Mutating an antibody Fv against a BlaI/MecI/CopY family regulator

The target was a transcriptional regulator of the BlaI/MecI/CopY family from Bacillota.

Target sequence: MELTKNEIEIMEVLWSEQRPLTRTEIVNLSVDKSWKDSSIHILLNSLLKKNAIREAGYVRTGKGFGRTFEPTKSGERYYAGILAKIARKTSISMLFSKLIESEDITDETIEELEELLKKKRE

Starting Fv, numbered sequentially along each chain: VH: EVQLVQSGAEVKKPGSSVKVSCKASGGTFKRLVISWVRQAPGQGLEWMGGIDLVYGAANYAQKFQGRVTITADESTSTAYMELSSLRSEDTAVYYCARLGGGGAVYIDSWGQGTLVTVSS VL: NFMLTQPHSVSESPGKTVTISCTRSSGNIEGTPVYWYQQRPGSAPTTVIYRDEGRPSGVPDRFSGSIDSSSNSASLTISGLKTEDEADYYCQSFDVSEISLVFGGGTKLTVL

A model of the two together, with the target as the first chain:
Amino acid sequence: MELTKNEIEIMEVLWSEQRPLTRTEIVNLSVDKSWKDSSIHILLNSLLKKNAIREAGYVRTGKGFGRTFEPTKSGERYYAGILAKIARKTSISMLFSKLIESEDITDETIEELEELLKKKRE
Amino acid sequence: EVQLVQSGAEVKKPGSSVKVSCKASGGTFKRLVISWVRQAPGQGLEWMGGIDLVYGAANYAQKFQGRVTITADESTSTAYMELSSLRSEDTAVYYCARLGGGGAVYIDSWGQGTLVTVSS
Amino acid sequence: NFMLTQPHSVSESPGKTVTISCTRSSGNIEGTPVYWYQQRPGSAPTTVIYRDEGRPSGVPDRFSGSIDSSSNSASLTISGLKTEDEADYYCQSFDVSEISLVFGGGTKLTVL
Repeated sequence: MELTKNEIEIMEVLWSEQRPLTRTEIVNLSVDKSWKDSSIHILLNSLLKKNAIREAGYVRTGKGFGRTFEPTKSGERYYAGILAKIARKTSISMLFSKLIESEDITDETIEELEELLKKKRE
Repeated sequence: EVQLVQSGAEVKKPGSSVKVSCKASGGTFKRLVISWVRQAPGQGLEWMGGIDLVYGAANYAQKFQGRVTITADESTSTAYMELSSLRSEDTAVYYCARLGGGGAVYIDSWGQGTLVTVSS
Repeated sequence: NFMLTQPHSVSESPGKTVTISCTRSSGNIEGTPVYWYQQRPGSAPTTVIYRDEGRPSGVPDRFSGSIDSSSNSASLTISGLKTEDEADYYCQSFDVSEISLVFGGGTKLTVL
């Protein structure tokens, strides 16, 4: 099984929520996604074809209904495998070092980390 | 835990109708979906339709479309199934069943069943 | 729309193991969750397996569910059979296109 970046982002949402989700819920819960809302149908169809997700049921939406989606066992194993590879390659010291080097880290965050380390030594 | 209590057994003549009630108690009412399933003597389970008590919208198995009406009263947490133009083949035990939450479609609770006998 | 086919009956001796199959006629068995219900004579059904393999609280661990993609089927396996296991067993899935529950025809388990 090989999933694209966009497909993995959808798997992340399904994994995090631990319940079947509708198309609309997946779109709304996908913060900072790399794909446009209009691509959701193509991405879900690809994930279904790859057997990474399945149709778990439905919910009523007024007069209509929406399908709900969840990971398959194969999809869960694939995503867990990605997380396990990341965890095996990362130590707490290495992760902390990379976070400090990150462009996203702010002076405020550095101050918070300094205070936490100071409290730890007390 | 959800408990489902159904109305009592009924004996009906061909051509009449029957209305069976199913009162839910316990659990949360945010997403209460009731299905109706019947079982003729010596036969298997047959899904008839269901209703979401929050939205009040029903859906029906194609076989029963036009003869079955499923309604709900959210204020009393009660679902109703009415089957019209009864025939002897409609003799069965009629179950209401609660579908599990979260958009899954499994039955997590069954009513005790209501025997409907259609005879002349 | 699809059908779920079960054997009409199975029998086995106390202490032995039985497997009840549930074969999907079209589409992939993995494509929607499979549930299993037990119905003892004169009683309403109860759930014994949810979402292919899960056991509800209170269901003995001798009840197990599985999926076999190669035969396009689900199975309920009951090990260490007891006389109290004698019942009708139904598999169930759902049909998304029809927004409907689909039951297998049922299997009568006899414990001799």

All structures and binding effects described here were predicted by computation, and none was measured.

The first candidate changed heavy-chain arginine 31 to lysine and light-chain glutamate 30 to lysine. Predicted binding was essentially unchanged, and the starting design was retained. Neither residue at heavy-chain position 31 held a steady contact. Light-chain Lys30 lost the glutamate's hydrogen bond to target Asn51, while heavy-chain Tyr55 gained one to the backbone of target Arg60, perhaps offsetting the loss.

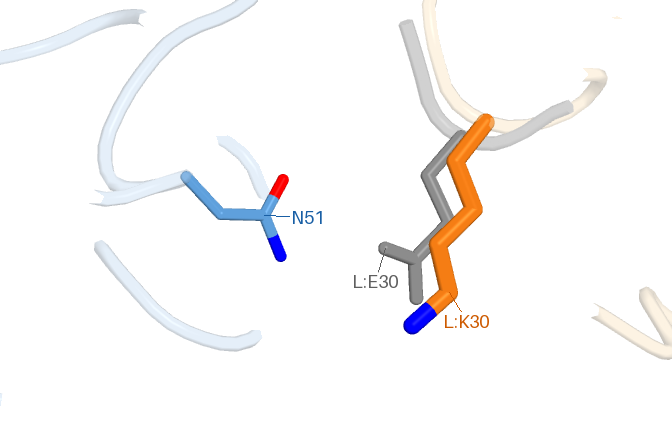
Light-chain glutamate 30 to lysine near target Asn51, with the old side chain gray, the new one orange and the target blue. Throughout, dashed lines are the polar contacts of just the one model drawn; only those that persist from model to model count as bonds in the text.

The second candidate, heavy-chain glycine 103 to phenylalanine with light-chain glutamate 30 to glutamine, was computed to be favorable and became the best design so far. Heavy-chain Phe103 kept the backbone hydrogen bond with target Tyr58, lost the one to Thr68, and packed against target Phe65. Light-chain Gln30 hydrogen-bonded to target Ser74 in place of Asn51. Either the aromatic packing or the new polar contact could have supplied the gain.

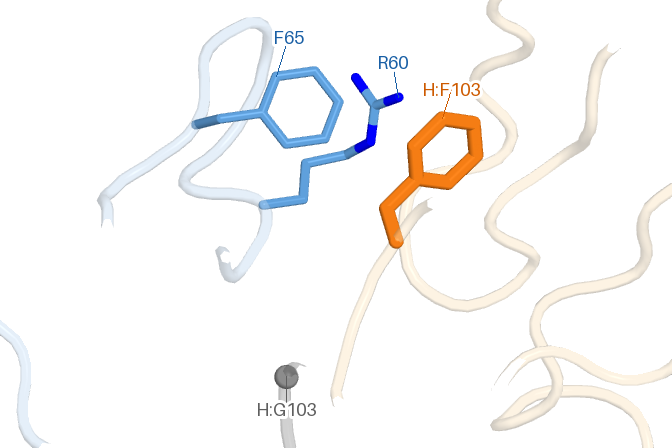
Heavy-chain glycine 103 to phenylalanine, with target Arg60 and Phe65.

On this background, three heavy-chain mutations were combined: alanine 57 to glutamate, glycine 101 to serine and alanine 104 to isoleucine. Predicted affinity fell. Glu57 formed a salt bridge with target Arg60, but Ile104 lost the alanine's backbone hydrogen bond to target Tyr58, and Ser101 lost a glancing contact with the same strand. Those losses may have outweighed the new charge pair.

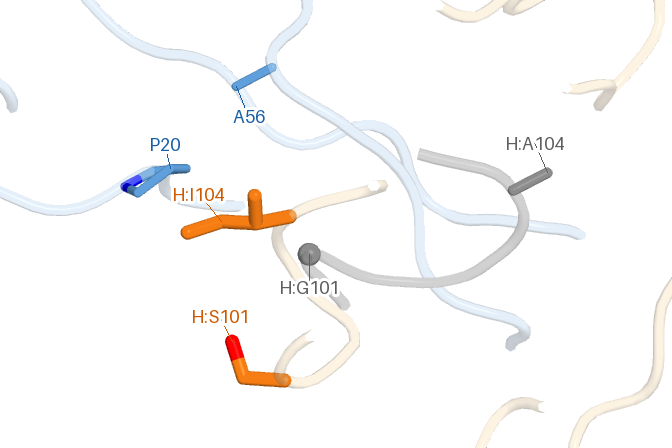
Heavy-chain alanine 104 to isoleucine and glycine 101 to serine, with target Pro20 and Ala56.

Changing heavy-chain alanine 57 and asparagine 59 both to tryptophan, along with light-chain arginine 51 to aspartate, was predicted to be highly deleterious. No reliable complex could be modelled, leaving only the earlier contacts as clues. Heavy-chain Asn59 had hydrogen-bonded to target Arg60, and light-chain Arg51 had formed a salt bridge with target Glu70. Aspartate might repel that glutamate, and two tryptophans might crowd the arginine on the target.

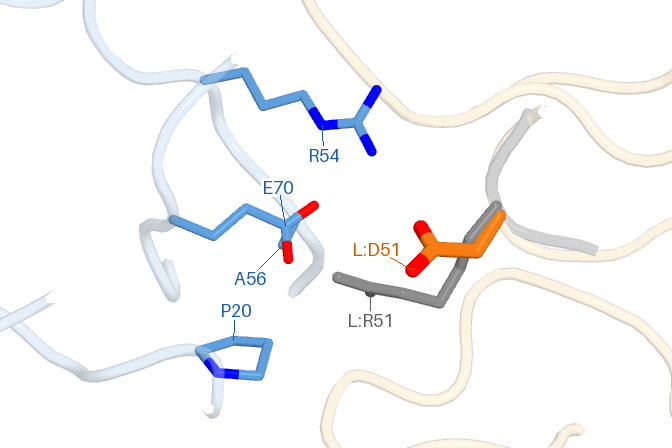
Light-chain arginine 51 to aspartate, with target Arg54, Ala56 and Glu70.

The fifth candidate paired heavy-chain leucine 99 to arginine with light-chain glutamine 30 to glutamate, and predicted binding was greatly reduced. Heavy-chain Leu99 had made no steady contact, whereas light-chain Gln30 had bonded to target Ser74. The candidate had no dependable binding geometry. Since the starting design had accommodated light-chain Glu30, the contacts did not explain so large a drop.

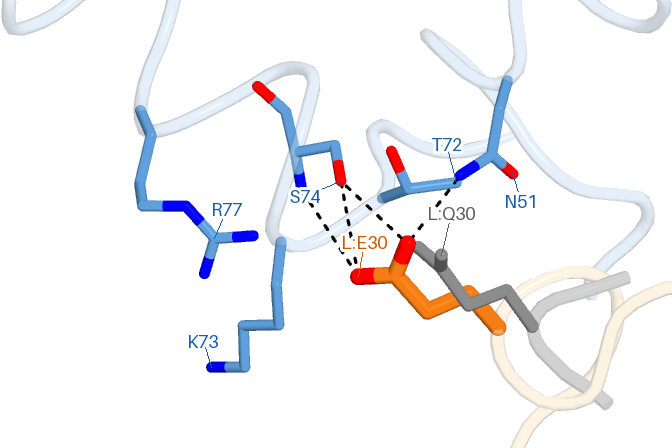
Light-chain glutamine 30 to glutamate, with target Asn51, Lys73 and Ser74.

Heavy-chain glycine 102 to alanine, together with light-chain arginine 51 to proline, was computed to be strongly unfavorable. The Fv could not be placed on the target with confidence. Heavy-chain Gly102 had only grazed target Tyr58. Proline could not replace the arginine's salt bridge to target Glu70, and its ring may also have distorted the light-chain loop.

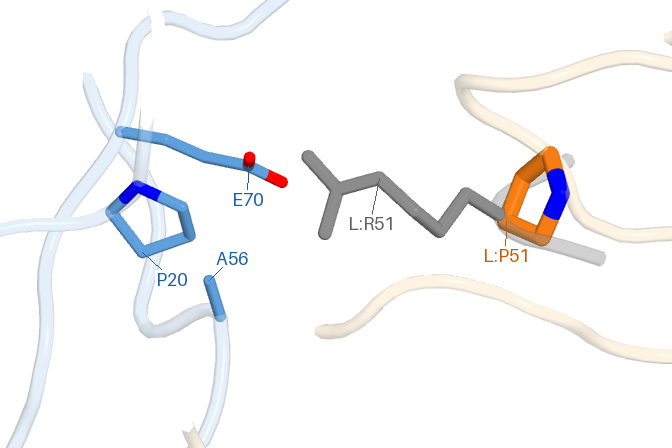
Light-chain arginine 51 to proline, with target Pro20, Ala56 and Glu70.

With heavy-chain glycine 102 to methionine and light-chain threonine 32 to glutamine, predicted affinity fell sharply and no convincing complex emerged. Both original residues had made only faint contacts, the glycine with target Tyr58 and the threonine with target Arg54 and Glu55. A residue with little contact can still matter, and these may have shaped their loops or occupied spaces too small for longer side chains.

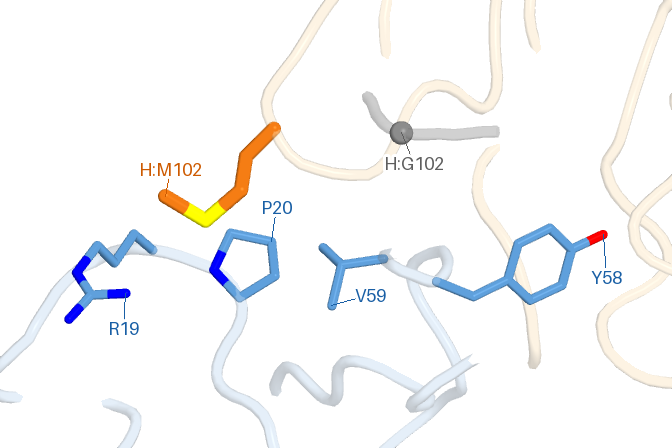
Heavy-chain glycine 102 to methionine, with target Pro20, Tyr58 and Val59.

The eighth candidate carried heavy-chain tyrosine 55 to aspartate, heavy-chain alanine 104 to leucine and light-chain valine 96 to tryptophan. It was predicted to be very harmful, and its placement was uncertain. The tyrosine had packed against target Arg60 and Gly62, the alanine's backbone had bonded to target Tyr58, and the valine had nestled among target Glu55, Tyr58 and Arg67. Lost aromatic packing and added bulk were both plausible causes.

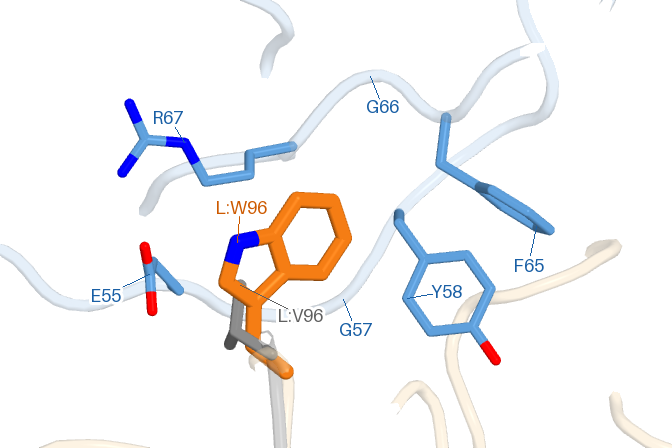
Light-chain valine 96 to tryptophan, with target Glu55, Tyr58 and Arg67.

When heavy-chain tyrosine 55 to tryptophan was combined with light-chain aspartate 95 to leucine, predicted binding was reduced. The larger ring preserved the contacts with target Arg60 and Gly62 and reached Lys63 as well. Light-chain Leu95, however, merely brushed target Tyr58, to which the aspartate's backbone had hydrogen-bonded. As in the third candidate, an added contact apparently failed to repay a lost bond to Tyr58.

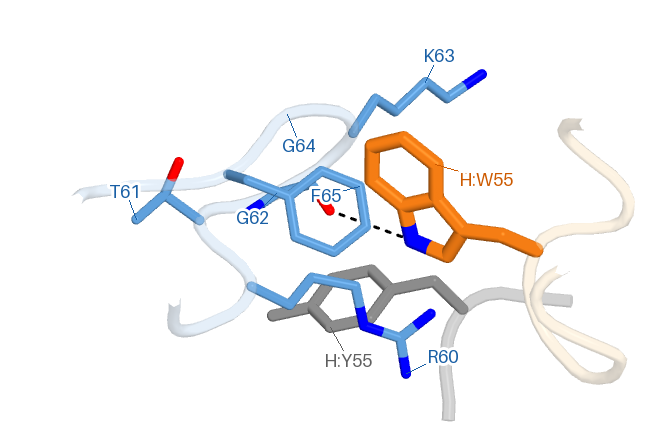
Heavy-chain tyrosine 55 to tryptophan, with target Arg60, Gly62 and Lys63.

Three light-chain mutations came next: aspartate 52 to glutamate, glutamate 53 to histidine and valine 96 to aspartate. Together they were computed to be highly unfavorable and gave no trustworthy complex. Asp52 and Glu53 had formed salt bridges with target Arg54 and Lys73, respectively. Lengthening one acid and removing the other may have disrupted both, while Asp96 would have brought a negative charge near target Glu55.

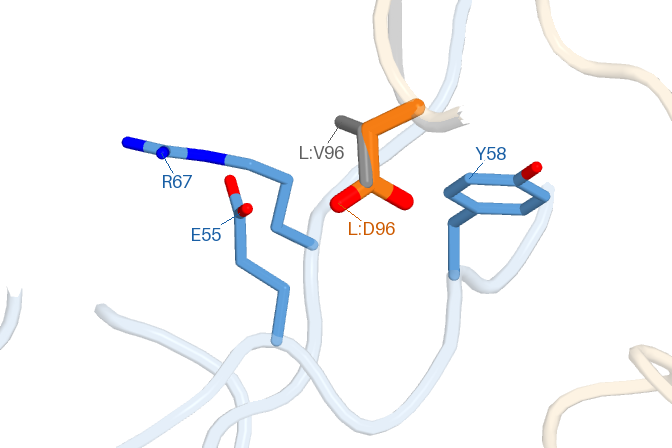
Light-chain valine 96 to aspartate, with target Glu55, Tyr58 and Arg67.

The eleventh candidate changed heavy-chain glycine 102 to alanine, and light-chain threonine 32 and aspartate 52 both to tyrosine. Predicted affinity fell steeply, with the binding mode unresolved. Tyrosine could not reproduce the aspartate's salt bridge to target Arg54. All three candidates replacing heavy-chain Gly102 had fared badly, suggesting a need for glycine there, although each carried other mutations.

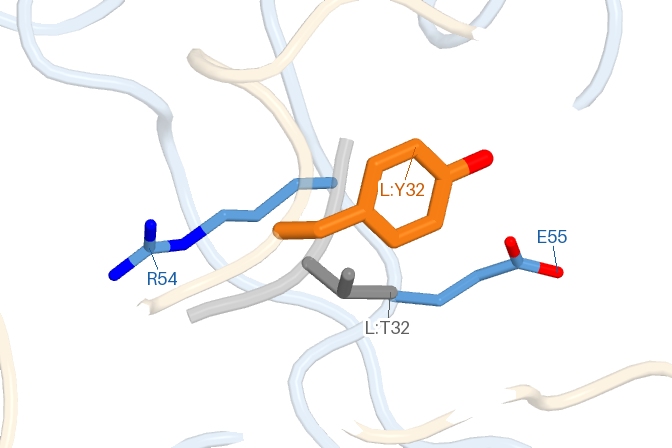
Light-chain threonine 32 to tyrosine, with target Arg54 and Glu55.

The heavy-chain combination of alanine 58 to threonine, phenylalanine 103 to glycine and valine 105 to proline was predicted to be deleterious. Thr58, like the alanine, made no lasting contact. Gly103 lacked both the packing with target Phe65 and the backbone bond to Tyr58, and Pro105 lay against target Gly57 but no longer Tyr58. Light-chain Phe94 also lost contact with target Ala56. Because glycine had made that backbone bond in the starting design, proline may have bent the loop away.

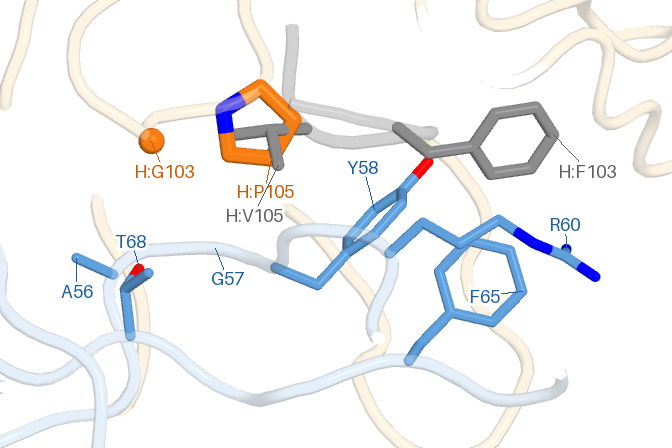
Heavy-chain valine 105 to proline and phenylalanine 103 to glycine, with target Gly57, Tyr58 and Phe65.

For heavy-chain glycine 101 to methionine with light-chain glycine 31 to asparagine, predicted binding was severely reduced, and no bound arrangement was credible. Heavy-chain Gly101 had skimmed target Gly57 and Tyr58, while light-chain Gly31 had bonded backbone to backbone with target Glu55. Glycine permits close approach and unusual backbone angles, either of which a side chain may have prevented.

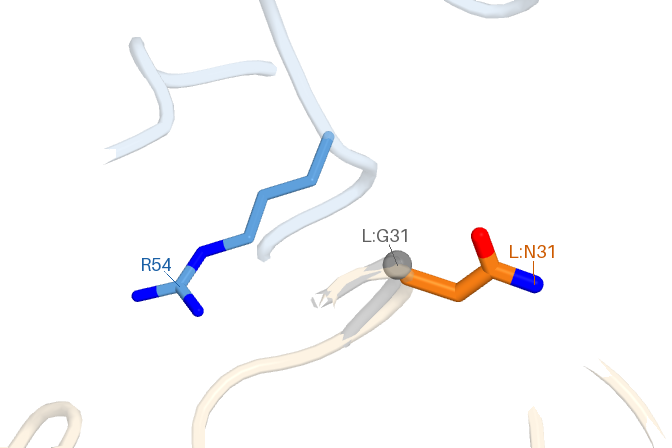
Light-chain glycine 31 to asparagine, with target Arg54.

The fourteenth candidate combined heavy-chain leucine 99 to arginine, heavy-chain phenylalanine 103 to glycine and light-chain phenylalanine 94 to tryptophan. It was predicted to be strongly beneficial and became the best design so far. Where leucine had made no steady contact, heavy-chain Arg99 packed against target Tyr58 and hydrogen-bonded to both its side chain and backbone. Light-chain Trp94 kept the packing along target Ala56 to Tyr58 and extended it to Glu55, adding a hydrogen bond to that residue's backbone, which an indole can donate and a phenyl ring cannot.

Heavy-chain Gly103 gave up target Phe65 but kept the backbone bond to Tyr58 and regained the one to Thr68. The backbone of heavy-chain Ala58 also gained a bond to target Arg60. No single mutation could be credited. Arg99 had fared poorly in the fifth candidate, so its effect probably depended on context, perhaps on room left by removing heavy-chain Phe103.

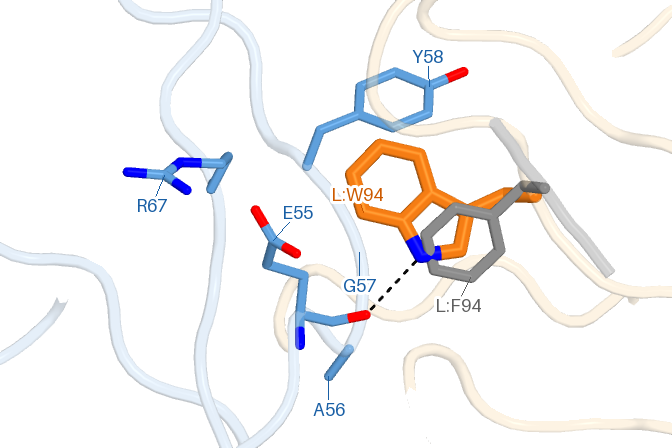
Light-chain phenylalanine 94 to tryptophan, with target Glu55, Ala56, Gly57 and Tyr58.

From that design, heavy-chain glycine 103 to serine with heavy-chain valine 105 to arginine was computed to be very unfavorable and yielded no reliable complex. The glycine had bonded to target Tyr58 and Thr68, and the valine had rested on target Gly57 and Tyr58. A long, charged arginine may have fitted poorly there, though serine could also have disturbed the loop.

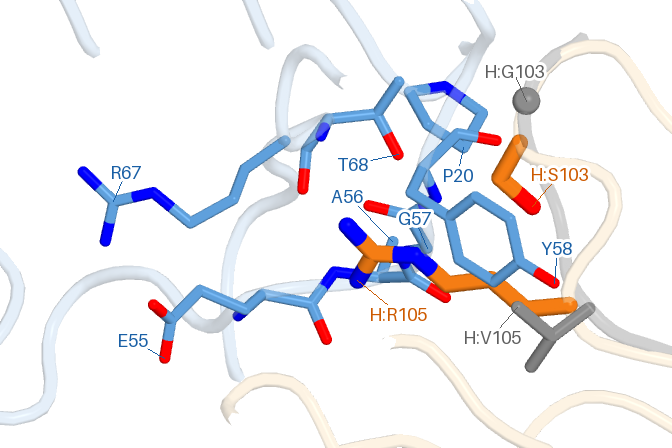
Heavy-chain glycine 103 to serine and valine 105 to arginine, with target Gly57, Tyr58 and Thr68.

The fourteenth candidate was the best overall, with a confidently modelled interface and predicted binding greatly improved over the start. It retained heavy-chain leucine 99 to arginine, light-chain glutamate 30 to glutamine and light-chain phenylalanine 94 to tryptophan.

Final Fv sequence: VH: EVQLVQSGAEVKKPGSSVKVSCKASGGTFKRLVISWVRQAPGQGLEWMGGIDLVYGAANYAQKFQGRVTITADESTSTAYMELSSLRSEDTAVYYCARRGGGGAVYIDSWGQGTLVTVSS VL: NFMLTQPHSVSESPGKTVTISCTRSSGNIQGTPVYWYQQRPGSAPTTVIYRDEGRPSGVPDRFSGSIDSSSNSASLTISGLKTEDEADYYCQSWDVSEISLVFGGGTKLTVL

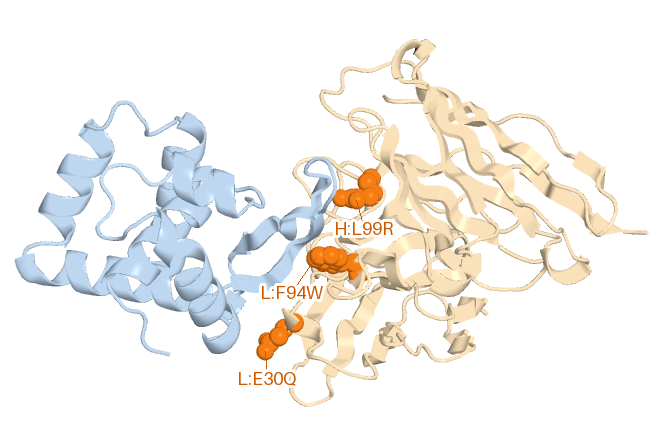
The whole final complex, with the target pale blue, the Fv pale orange and side chains that differ from the start as orange spheres.

The predictions favored a binder that gripped the target strand from Arg54 to Arg60, especially Tyr58. In the best combination, heavy-chain Arg99 and light-chain Trp94 supplied large side chains able both to pack and to donate hydrogen bonds, while heavy-chain Gly103 and light-chain Gly31 paired with the target backbone. Compact nonpolar residues, heavy-chain Val105 and light-chain Pro33, Val96 and Ile99, filled in around them, and the ring of heavy-chain Tyr55 covered target Arg60 to Gly62. Light-chain Arg51, Asp52 and Glu53 provided charges opposite to target Glu70, Arg54 and Lys73.

The predictions disfavored candidates that altered those charge pairs, lost backbone hydrogen bonds to target Tyr58, put charge or bulk in place of the two valines, or enlarged heavy-chain Gly101, Gly102 or Ala104, or light-chain Gly31 or Thr32. Because mutations always came in groups, these cautions applied more firmly to the combinations than to any one position.